The target, a type VI secretion system amidase immunity protein from Rhizobium: MRRLIFATFMCTISSIAIAGDDQKLEELTTAFINASYASLSAAYFCRDGIGVDSYLKVRKAVEAGLVNITGNVDVARKIMDEWEKKMARDPLYKSPKVTADKCSDLLMERYHKLDAAFDAIANRKNTR

The starting binder, an antibody Fv: VH: QITLKESGPTLVKPTQTLTLTCTFSGFSLSSFDNNVSWIRQPPGKALEWLASIYASDYKSYNPSLKSRLTVTKDTSKNQVVLTMTNMDPVDTATYYCARLYLLTFDYWGQGTLVTVSS VL: DIQMTQSPSSLSTSVGDRVTITCRASQDISDYLAWYQQKPGKAPKLLIYDASTLQSGVASRFSGSGSGTDFTFTISSLQPEDVATYFCQQYFSSPWTFGQGTKLEIK

Here is the predicted structure of the unmutated complex.
């Protein structure tokens, strides 16, 4: 389980650049970016156990979320490419042996957290 | 079930501003996978994407039309509004709103034909 | 802007025939391609997304393939209700752009 710790390292993009001078929005944006990476890395880790179709679905959802908060599809895809390169180089992700049930539970947990993190951003922006 | 419907004027004079409202049901602009876009289709021609508005209130516009377009939303009413300034006869088209779901347009309104003429 | 070019522009064939429509992107768009059906006077209907994934509720006679710049849409056995115009659309880079369409008719 320690080796399944999903990195909290953010991509090169700063949540400050997205949030501007709103400190609360900066905190929520950081949480969403971290949840995005946690979801994508879990799906990548599990890709052999649950199938490539499940990875591709999570990848599309994460990409859509990054487009939502950055307002820029090119930036979102650059982030996705950087994250995938990082995971492809990391020995942790080379053929991990986990059960499909365990991967399904992990992915559902991560997607729920991602959705909740987005809801917080959307509620902050829509109540202005 | 998911539905979208466009409403607004069907005849506009050159130089006037067009305002169209998209009213939708079966989803809300409260999650990152449900967003709304405007697309138009001139008679007998290809579809042209105009604008998207995201649940986060981010807005994107076709660069060729950006100076003329504004898109806004009212999440409580399930409405999205498109404003297009300085209308010209070449802007005569059927205007659609569509759900942008995970970057694809999976549900469309019936469309409204807007004719621009003197 | 990414230009989407469809071929042929129109096609007339018989019920039961296999139909093939192609779409070419002016640059590599990976698999960020959708196919739509539009019947006269109606809105487009999404059939296929991510180049080859069938939308829920769409008949299995429709399929798509390709990646990069060259994409193919196929109807395995044409039915009378398939008379429509078919469009490809890229969502790789903004602005989102559509092919000019292929009008499909029955002989």
């Amino acid at each position: 389980m320690r080796r399944l710790i999903f990195a909290t390292f953010m991509c090169t993009i700063s949540s400050i650049a997205i949030a501007g001078d709103d400190q609360k929005l900066e905190e929520l944006t950081t949480a969403f970016i971290n949840a995005s990476y946690a979801s994508l890395s879990a799906a990548y880790f599990c890709r052999d156990g649950i199938g490539v179709d499940s990875y591709l679905k999570v990848r599309k959802a994460v990409e859509a979320g990054l487009v939502n908060i950055t307002g820029n599809v090119d930036v979102a895809r650059k982030i996705m490419d950087e994250w995938e390169k990082k995971m492809a180089r990391d020995p942790l992700y080379k053929s991990p042996k986990v059960t499909a049930d365990k991967c399904s539970d992990l992915l559902m947990e991560r997607y729920h957290k991602l959705d909740a993190a987005f809801d917080a951003i959307a509620n902050r922006k829509n109540t202005r | 079930q998911i539905t979208l419907k466009e409403s607004g004027p069907t005849l506009v004079k050159p130089t006037q501003t067009l305002t169209l409202t998209c009213t939708f049901s079966g989803f809300s602009l409260s999650s990152f996978d449900n967003n709304v876009s405007w697309i138009r289709q001139p008679p007998g021609k290809a579809l042209e994407w105009l604008a998207s508005i995201y649940a986060s209130d981010y807005k994107s516009y076709n660069p060729s039309l950006k100076s003329r377009l504004t898109v806004t939303k009212d999440t409580s009413k399930n409405q999205v509004v498109l404003t297009m300034t300085n209308m010209d006869p070449v802007d005569t088209a059927t205007y659609y709103c569509a759900r942008l779901y995970l970057l694809t347009f999976d549900y469309w309104g019936q469309g409204t034909l807007v004719t621009v003429s003197s | 802007d990414i230009q989407m070019t469809q071929s042929p522009s129109s096609l007339s064939t018989s019920v039961g025939d296999r139909v093939t429509i192609t779409c070419r992107a002016s640059q590599d768009i990976s698999d960020y391609l959708a196919w739509y059906q539009q019947k006269p006077g109606k809105a487009p209907k999404l059939l296929i997304y991510d180049a080859s994934t069938l939308q829920s509720g769409v008949a299995s006679r429709f399929s798509g393939s390709g990646s990069g710049t060259d994409f193919t849409f196929t109807i395995s056995s044409l039915q009378p209700e398939d008379v429509a115009t078919y469009f490809c659309q890229q969502y790789f880079s903004s602005p989102w752009t559509f092919g000019q369409g292929t009008k499909l008719e029955i002989k």

The site is mostly helical. One stretch of the target runs from Arg59 through Asn68 to a loop at Gly71, then on to Arg77 and Asp81, while another contributes Tyr111, Phe118 and Lys125. Numbering is sequential along each chain, and binder residues are marked heavy or light. All structures and binding effects here are computed, and would need experiments to confirm them. Each step is compared with the incumbent, the best design so far.

## Step 1: heavy Ala55Tyr

Problem: Heavy Ala55, in CDR-H2, rests against target Phe118. What does tyrosine do here?

Solution: Predicted binding is weaker, so alanine stays. The variant has no reliable modelled pose, but a plausible reading is that a space suited to a methyl group cannot take a ring.

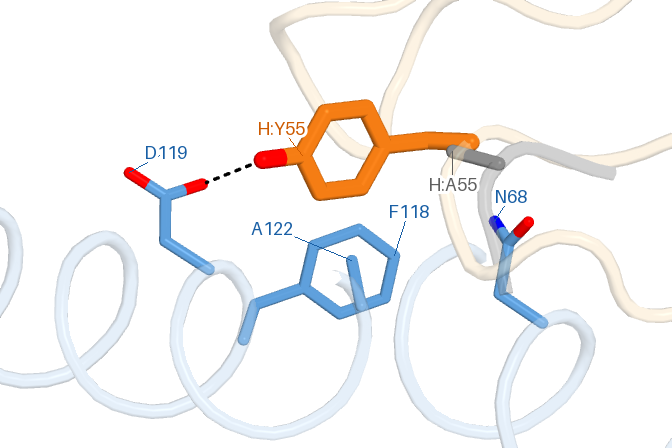
Heavy Ala55Tyr, with the old side chain in gray, the new in orange, and target residues including Asn68 and Phe118 in blue. Here and below, any dashes link polar atoms that lie close in one sampled model; the text goes by what most predictions agree on, which may be fewer bonds.

## Step 2: heavy Ser56Asn

Problem: Heavy Ser56, in CDR-H2, hydrogen-bonds with the side chain and backbone of target Asn68 and touches Phe118. How does asparagine compare?

Solution: It underperforms in silico and is set aside. Its placement is uncertain, though the longer amide may be unable to reproduce serine's close hydrogen bonding.

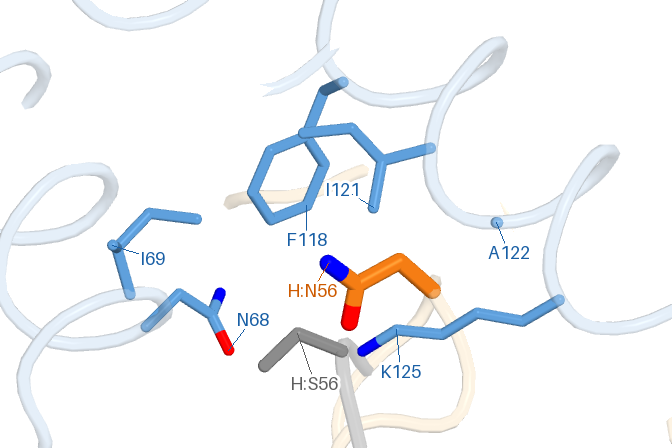
Heavy Ser56Asn near target Asn68, Ile69 and Phe118.

## Step 3: heavy Ala55Phe

Problem: What if phenylalanine replaces heavy Ala55 against target Phe118?

Solution: This is expected to reduce affinity, and alanine remains. No dependable pose emerges. Since the ring fares poorly with or without a hydroxyl, bulk is the likely trouble.

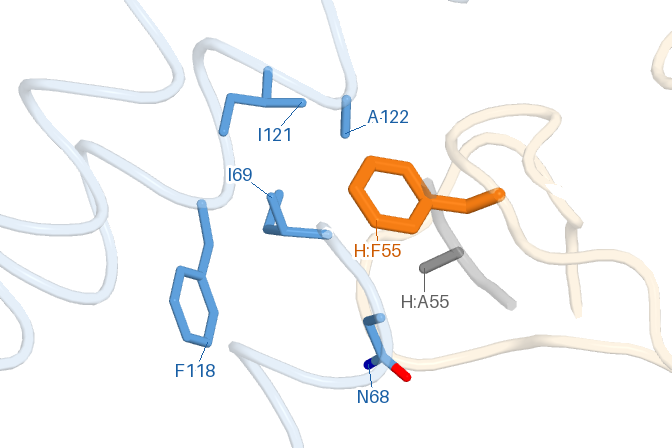
Heavy Ala55Phe beside target Phe118, Ile121 and Ala122.

## Step 4: light Tyr91Pro

Problem: In CDR-L3, the backbone of light Tyr91 hydrogen-bonds to target Arg77. What follows from a proline?

Solution: The substitution is predicted to diminish binding and is dropped. Its contacts cannot be assigned with confidence. Proline restricts the backbone and removes an aromatic ring, either of which could reshape the loop.

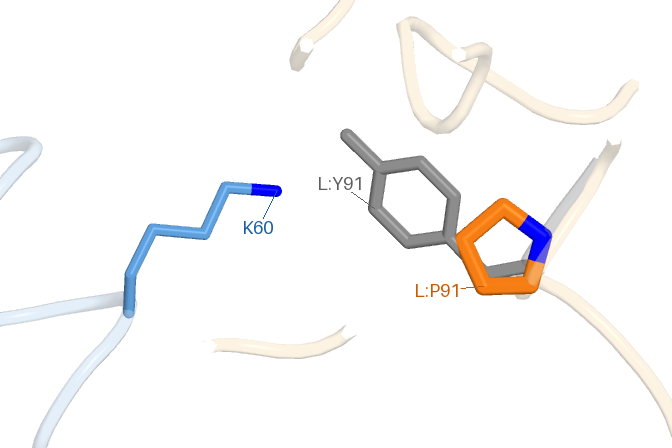
Light Tyr91Pro, laid onto the earlier design's pose, with target Lys60.

## Step 5: heavy Asp33Thr

Problem: Heavy Asp33, in CDR-H1, only grazes target Tyr111. Does threonine make a difference?

Solution: The variant outperforms in silico and becomes the incumbent. Threonine also just grazes Tyr111, but its surroundings shift. Heavy Phe32 now meets the target's own Phe32, and heavy Leu103 reaches target Ala64. Heavy Tyr58 gains contact with target Ile69 while losing its hydrogen bond to Gly71. The benefit is probably indirect, perhaps from removing a charge beside a hydrophobic patch.

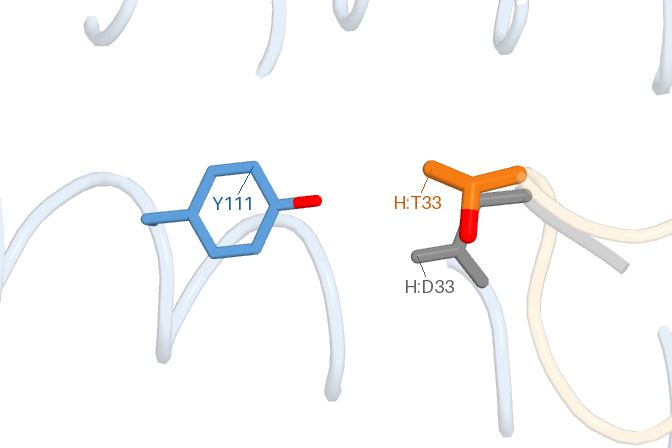
Heavy Asp33Thr next to target Tyr111.

## Step 6: heavy Tyr58Arg

Problem: Heavy Tyr58, in CDR-H2, lies against target Ile69, Thr70, Gly71 and Lys125. How does arginine fare?

Solution: Predicted binding is stronger, and the substitution is carried forward. Arginine keeps the packing with target Ile69 and Thr70 and hydrogen-bonds to the Ile69 backbone. Carbonyls near the end of a helix often lack partners, which may explain why a long, positive donor suits this spot.

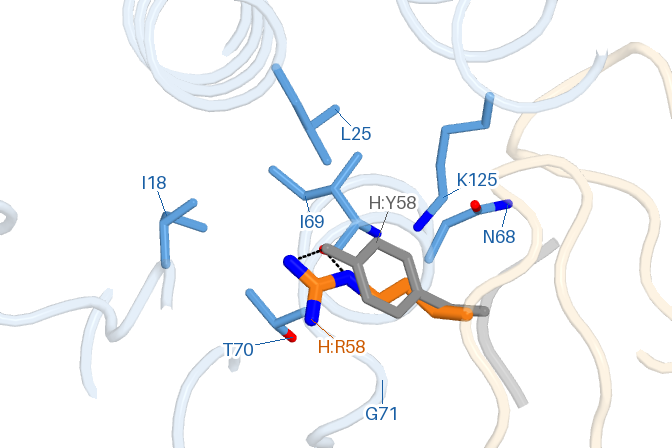
Heavy Tyr58Arg among target Ile69, Thr70, Gly71 and Lys125.

## Step 7: heavy Ser56Arg

Problem: Heavy Ser56 still bonds to target Asn68 and touches Phe118. What happens with arginine?

Solution: Affinity is expected to fall sharply, so the incumbent stands. With no trustworthy pose to inspect, the simplest inference is that arginine is far too large for serine's niche.

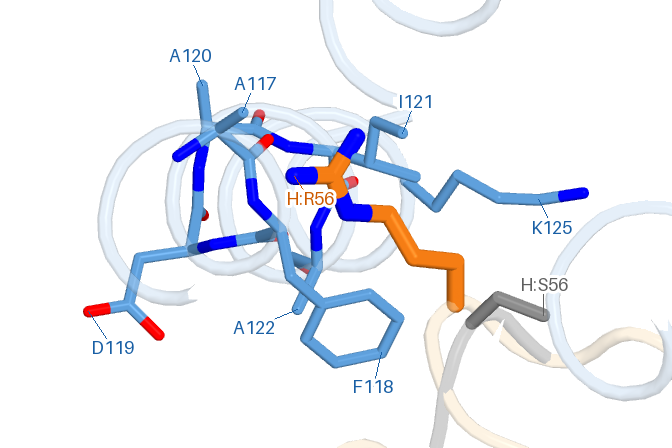
Heavy Ser56Arg, overlaid on the earlier design's pose, with target Phe118, Ile121 and Ala122.

## Step 8: heavy Ser56Asp

Problem: How does the shorter, negative aspartate do in place of heavy Ser56, beside target Asn68 and Phe118?

Solution: It underperforms badly in silico and is discarded, again without a reliable pose. Aspartate is bigger than serine, lacks its hydroxyl donor and may bury a charge. Neutral, positive and negative replacements all lose, suggesting that serine's small size matters.

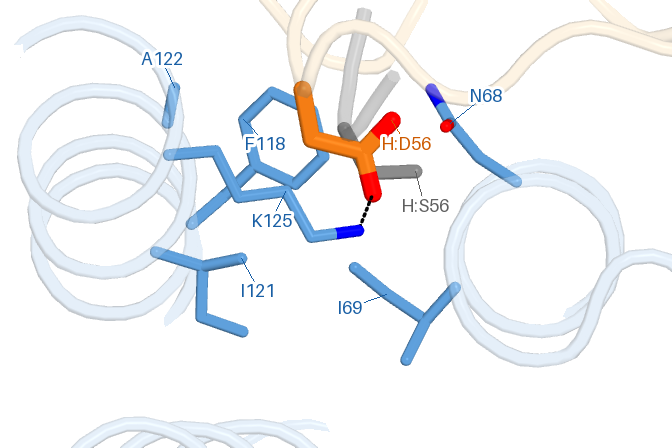
Heavy Ser56Asp near target Asn68, Phe118 and Lys125.

## Step 9: light Ser30Arg

Problem: Light Ser30, in CDR-L1, has no consistent contact with the target. What does arginine change?

Solution: It is predicted to boost binding and joins the incumbent. The longer side chain forms a salt bridge with target Asp81, and elsewhere the backbone of heavy Leu102 gains a hydrogen bond to target Lys60. The new charge also sits near target Arg59, but the gains apparently outweigh that repulsion.

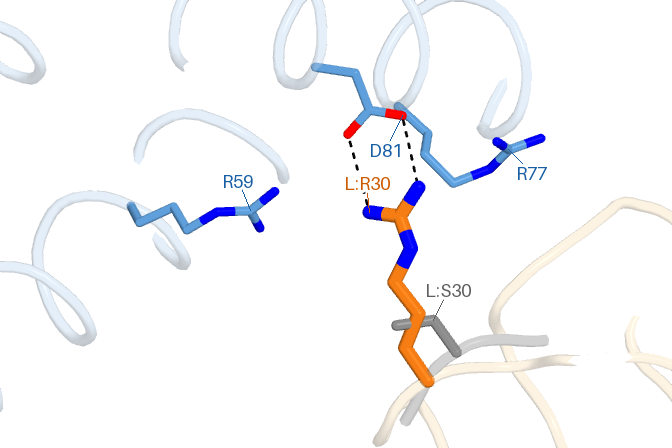
Light Ser30Arg with target Arg59, Arg77 and Asp81.

## Step 10: heavy Asn34Thr

Problem: Heavy Asn34, in CDR-H1, makes no lasting contact with the target. Does a threonine matter?

Solution: Predicted binding is about the same, so asparagine stays. Threonine does not engage the target either. The heavy Ser31 backbone gains a hydrogen bond to target Asn68, while heavy Phe32 loses its packing there and heavy Leu102 its bond to target Lys60. These shifts may cancel.

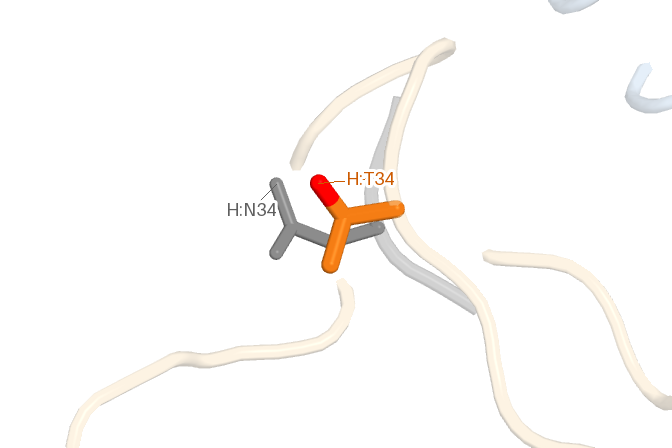
Heavy Asn34Thr, with no target residue close enough to draw.

## Step 11: heavy Leu103Trp

Problem: Heavy Leu103, in CDR-H3, nestles against target Glu63, Ala64 and Val67. What is the effect of tryptophan?

Solution: Predicted binding is much weaker, and leucine is retained. Tryptophan touches the same residues, but heavy Leu102 loses its hold on target Lys60 and heavy Phe32 parts from target Ala61. Light Asp31 and light Tyr32 pick up contacts with that lysine, evidently without compensating. The large ring probably wedges the heavy loops away from the helix.

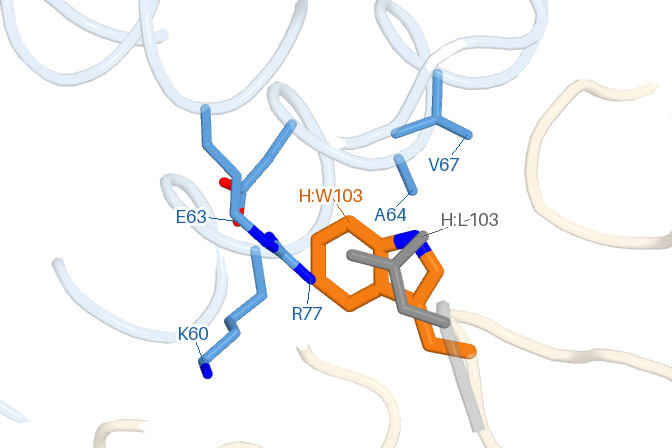
Heavy Leu103Trp against target Glu63, Ala64 and Val67.

## Step 12: light Trp96Phe

Problem: Light Trp96, in CDR-L3, brushes target Val73. How does a smaller aromatic ring compare?

Solution: The two are about level in silico, and the incumbent stays. Phenylalanine also brushes Val73, although heavy Leu103 loses contact with target Ala64. Tryptophan's extra size seems to add little.

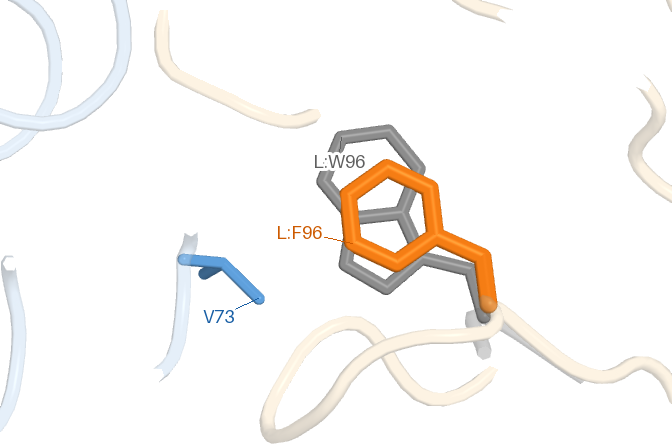
Light Trp96Phe near target Val73.

## Step 13: heavy Ser60Leu

Problem: Heavy Ser60, in CDR-H2, makes only glancing contact with target Gly71. What does leucine do?

Solution: It is expected to reduce affinity greatly and is rejected. Leucine skims target Gly71 and Val73, and heavy Arg58 replaces heavy Tyr54 against Gly71. Farther away, heavy Leu102 loses its bond to target Lys60 and heavy Leu103 leaves target Val67. Added bulk here may shift how the whole binder sits.

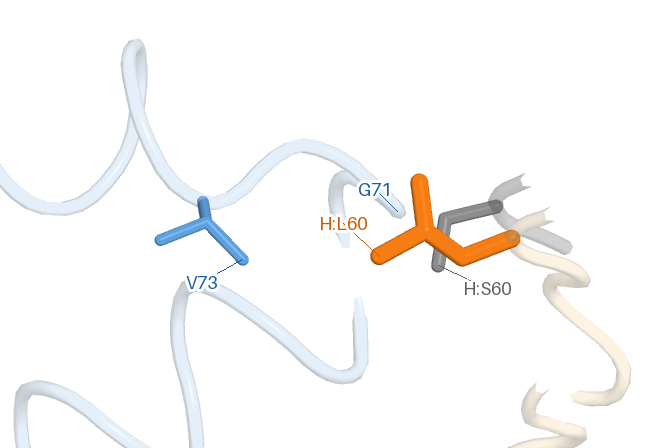
Heavy Ser60Leu beside target Gly71 and Val73.

## Step 14: light Phe92Tyr

Problem: Light Phe92, in CDR-L3, leans on target Arg77 and hydrogen-bonds to it through the backbone. What comes of adding a hydroxyl?

Solution: Expected affinity is essentially unchanged, so phenylalanine is kept. Tyrosine makes the same contacts, and its hydroxyl appears to find no partner on the target.

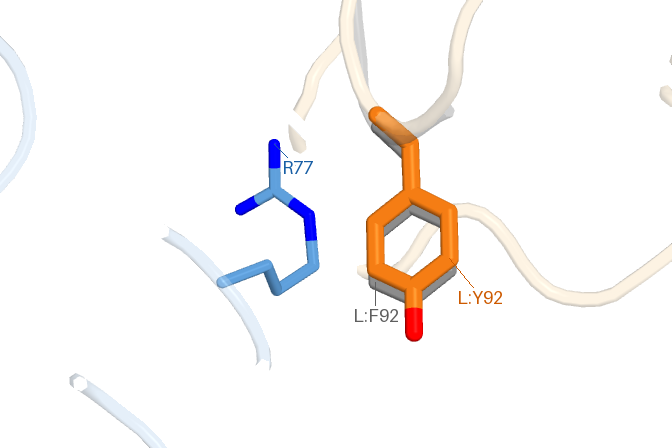
Light Phe92Tyr alongside target Arg77.

## Step 15: heavy Tyr54Thr

Problem: Heavy Tyr54, in CDR-H2, covers target Val67, Asn68 and Gly71. How does a small polar residue perform there?

Solution: Threonine underperforms in silico and is not adopted. It hydrogen-bonds to target Asn68 but no longer reaches Val67 or Gly71. Heavy Ser56 also loses its packing and a hydrogen bond with Asn68, and light Tyr49 leaves target Lys60. The new bonds probably cannot repay the lost aromatic surface and the disturbed neighbors.

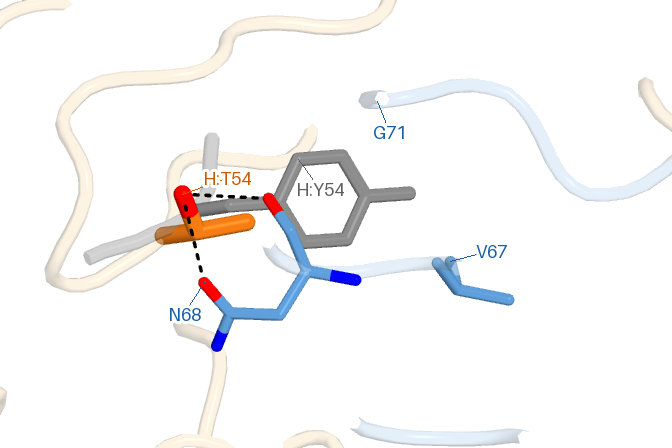
Heavy Tyr54Thr with target Val67, Asn68 and Gly71.

## Step 16: heavy Ser60Lys

Problem: What if heavy Ser60, at the fringe of target Gly71, becomes a flexible, charged lysine?

Solution: The substitution is predicted to diminish binding severely, and serine stays. No pose is dependable. Because hydrophobic leucine also fares badly, size is the likelier common cause.

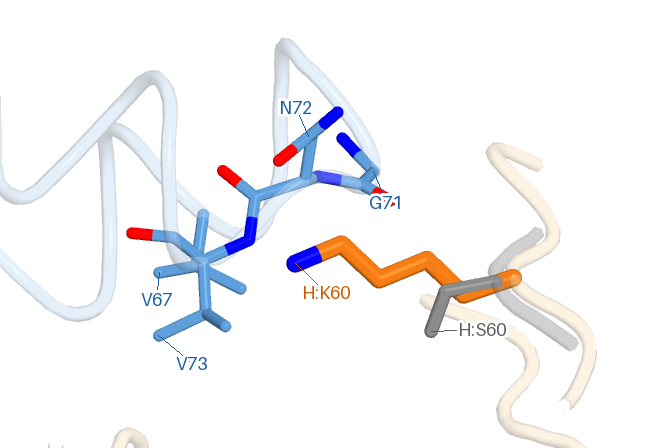
Heavy Ser60Lys, placed on the earlier design's pose, near target Gly71, Asn72 and Val73.

## Step 17: light Tyr49Gly

Problem: Light Tyr49, a framework residue, rests against target Lys60. What happens when glycine removes the side chain?

Solution: Predicted binding hardly moves, and the incumbent is unchanged. The contact disappears, as does the bond from heavy Leu102 to the same lysine. The contacts do not explain why this costs so little.

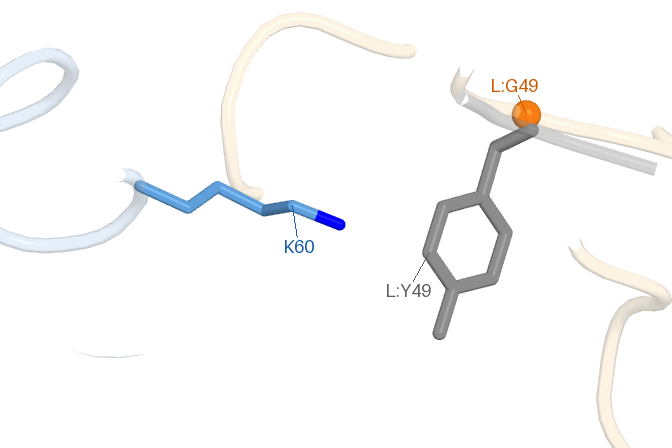
Light Tyr49Gly beside target Lys60.

## The final design

The best of the series carries heavy Asp33Thr/Tyr58Arg and light Ser30Arg. Its modelled interface is confident, and it far outperforms the starting design in silico.

Its sequence: VH: QITLKESGPTLVKPTQTLTLTCTFSGFSLSSFTNNVSWIRQPPGKALEWLASIYASDRKSYNPSLKSRLTVTKDTSKNQVVLTMTNMDPVDTATYYCARLYLLTFDYWGQGTLVTVSS VL: DIQMTQSPSSLSTSVGDRVTITCRASQDIRDYLAWYQQKPGKAPKLLIYDASTLQSGVASRFSGSGSGTDFTFTISSLQPEDVATYFCQQYFSSPWTFGQGTKLEIK

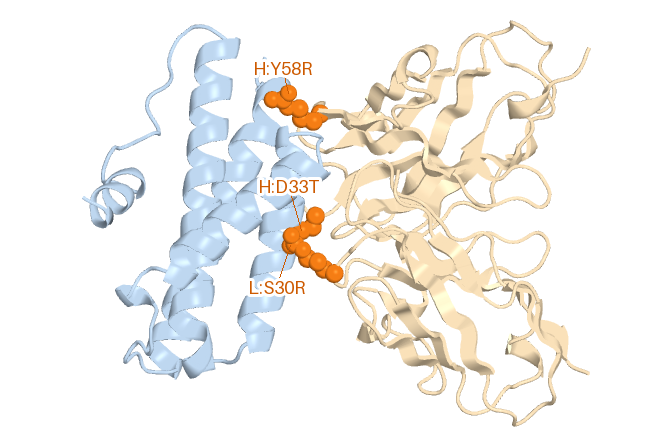
The whole final complex, with the target in pale blue, the binder in pale orange and the side chains that differ from the start as orange spheres.

## What this target wants

The predictions favor an interface built around target Asn68 and the hydrophobic surface beside it, including Val67 and Phe118. Heavy Phe32 and heavy Tyr54 supply aromatic packing, heavy Asn35 and heavy Ser56 supply hydrogen bonds, and heavy Leu103 lays a medium-sized hydrophobic side chain on the helix. Nearby, threonine is preferred to aspartate at heavy 33.

Around that center, the models favor polar partners: arginine at heavy 58 for the backbone of target Ile69, and arginine at light 30 for target Asp81. Light Asp50 and heavy Asp57 pair with target Lys60 and Lys125 respectively, and light Tyr32 bonds to target Arg59 and Glu63, though none of these three is varied here. Light 49, 92 and 96 and heavy 34 tolerate the substitutions tried, with no predicted gain.

The main thing to avoid is extra bulk where the fit seems close. The predictions favor keeping heavy 55, 56 and 60 small, and they disfavor tryptophan at heavy 103, threonine in place of the ring at heavy 54, and proline at light 91.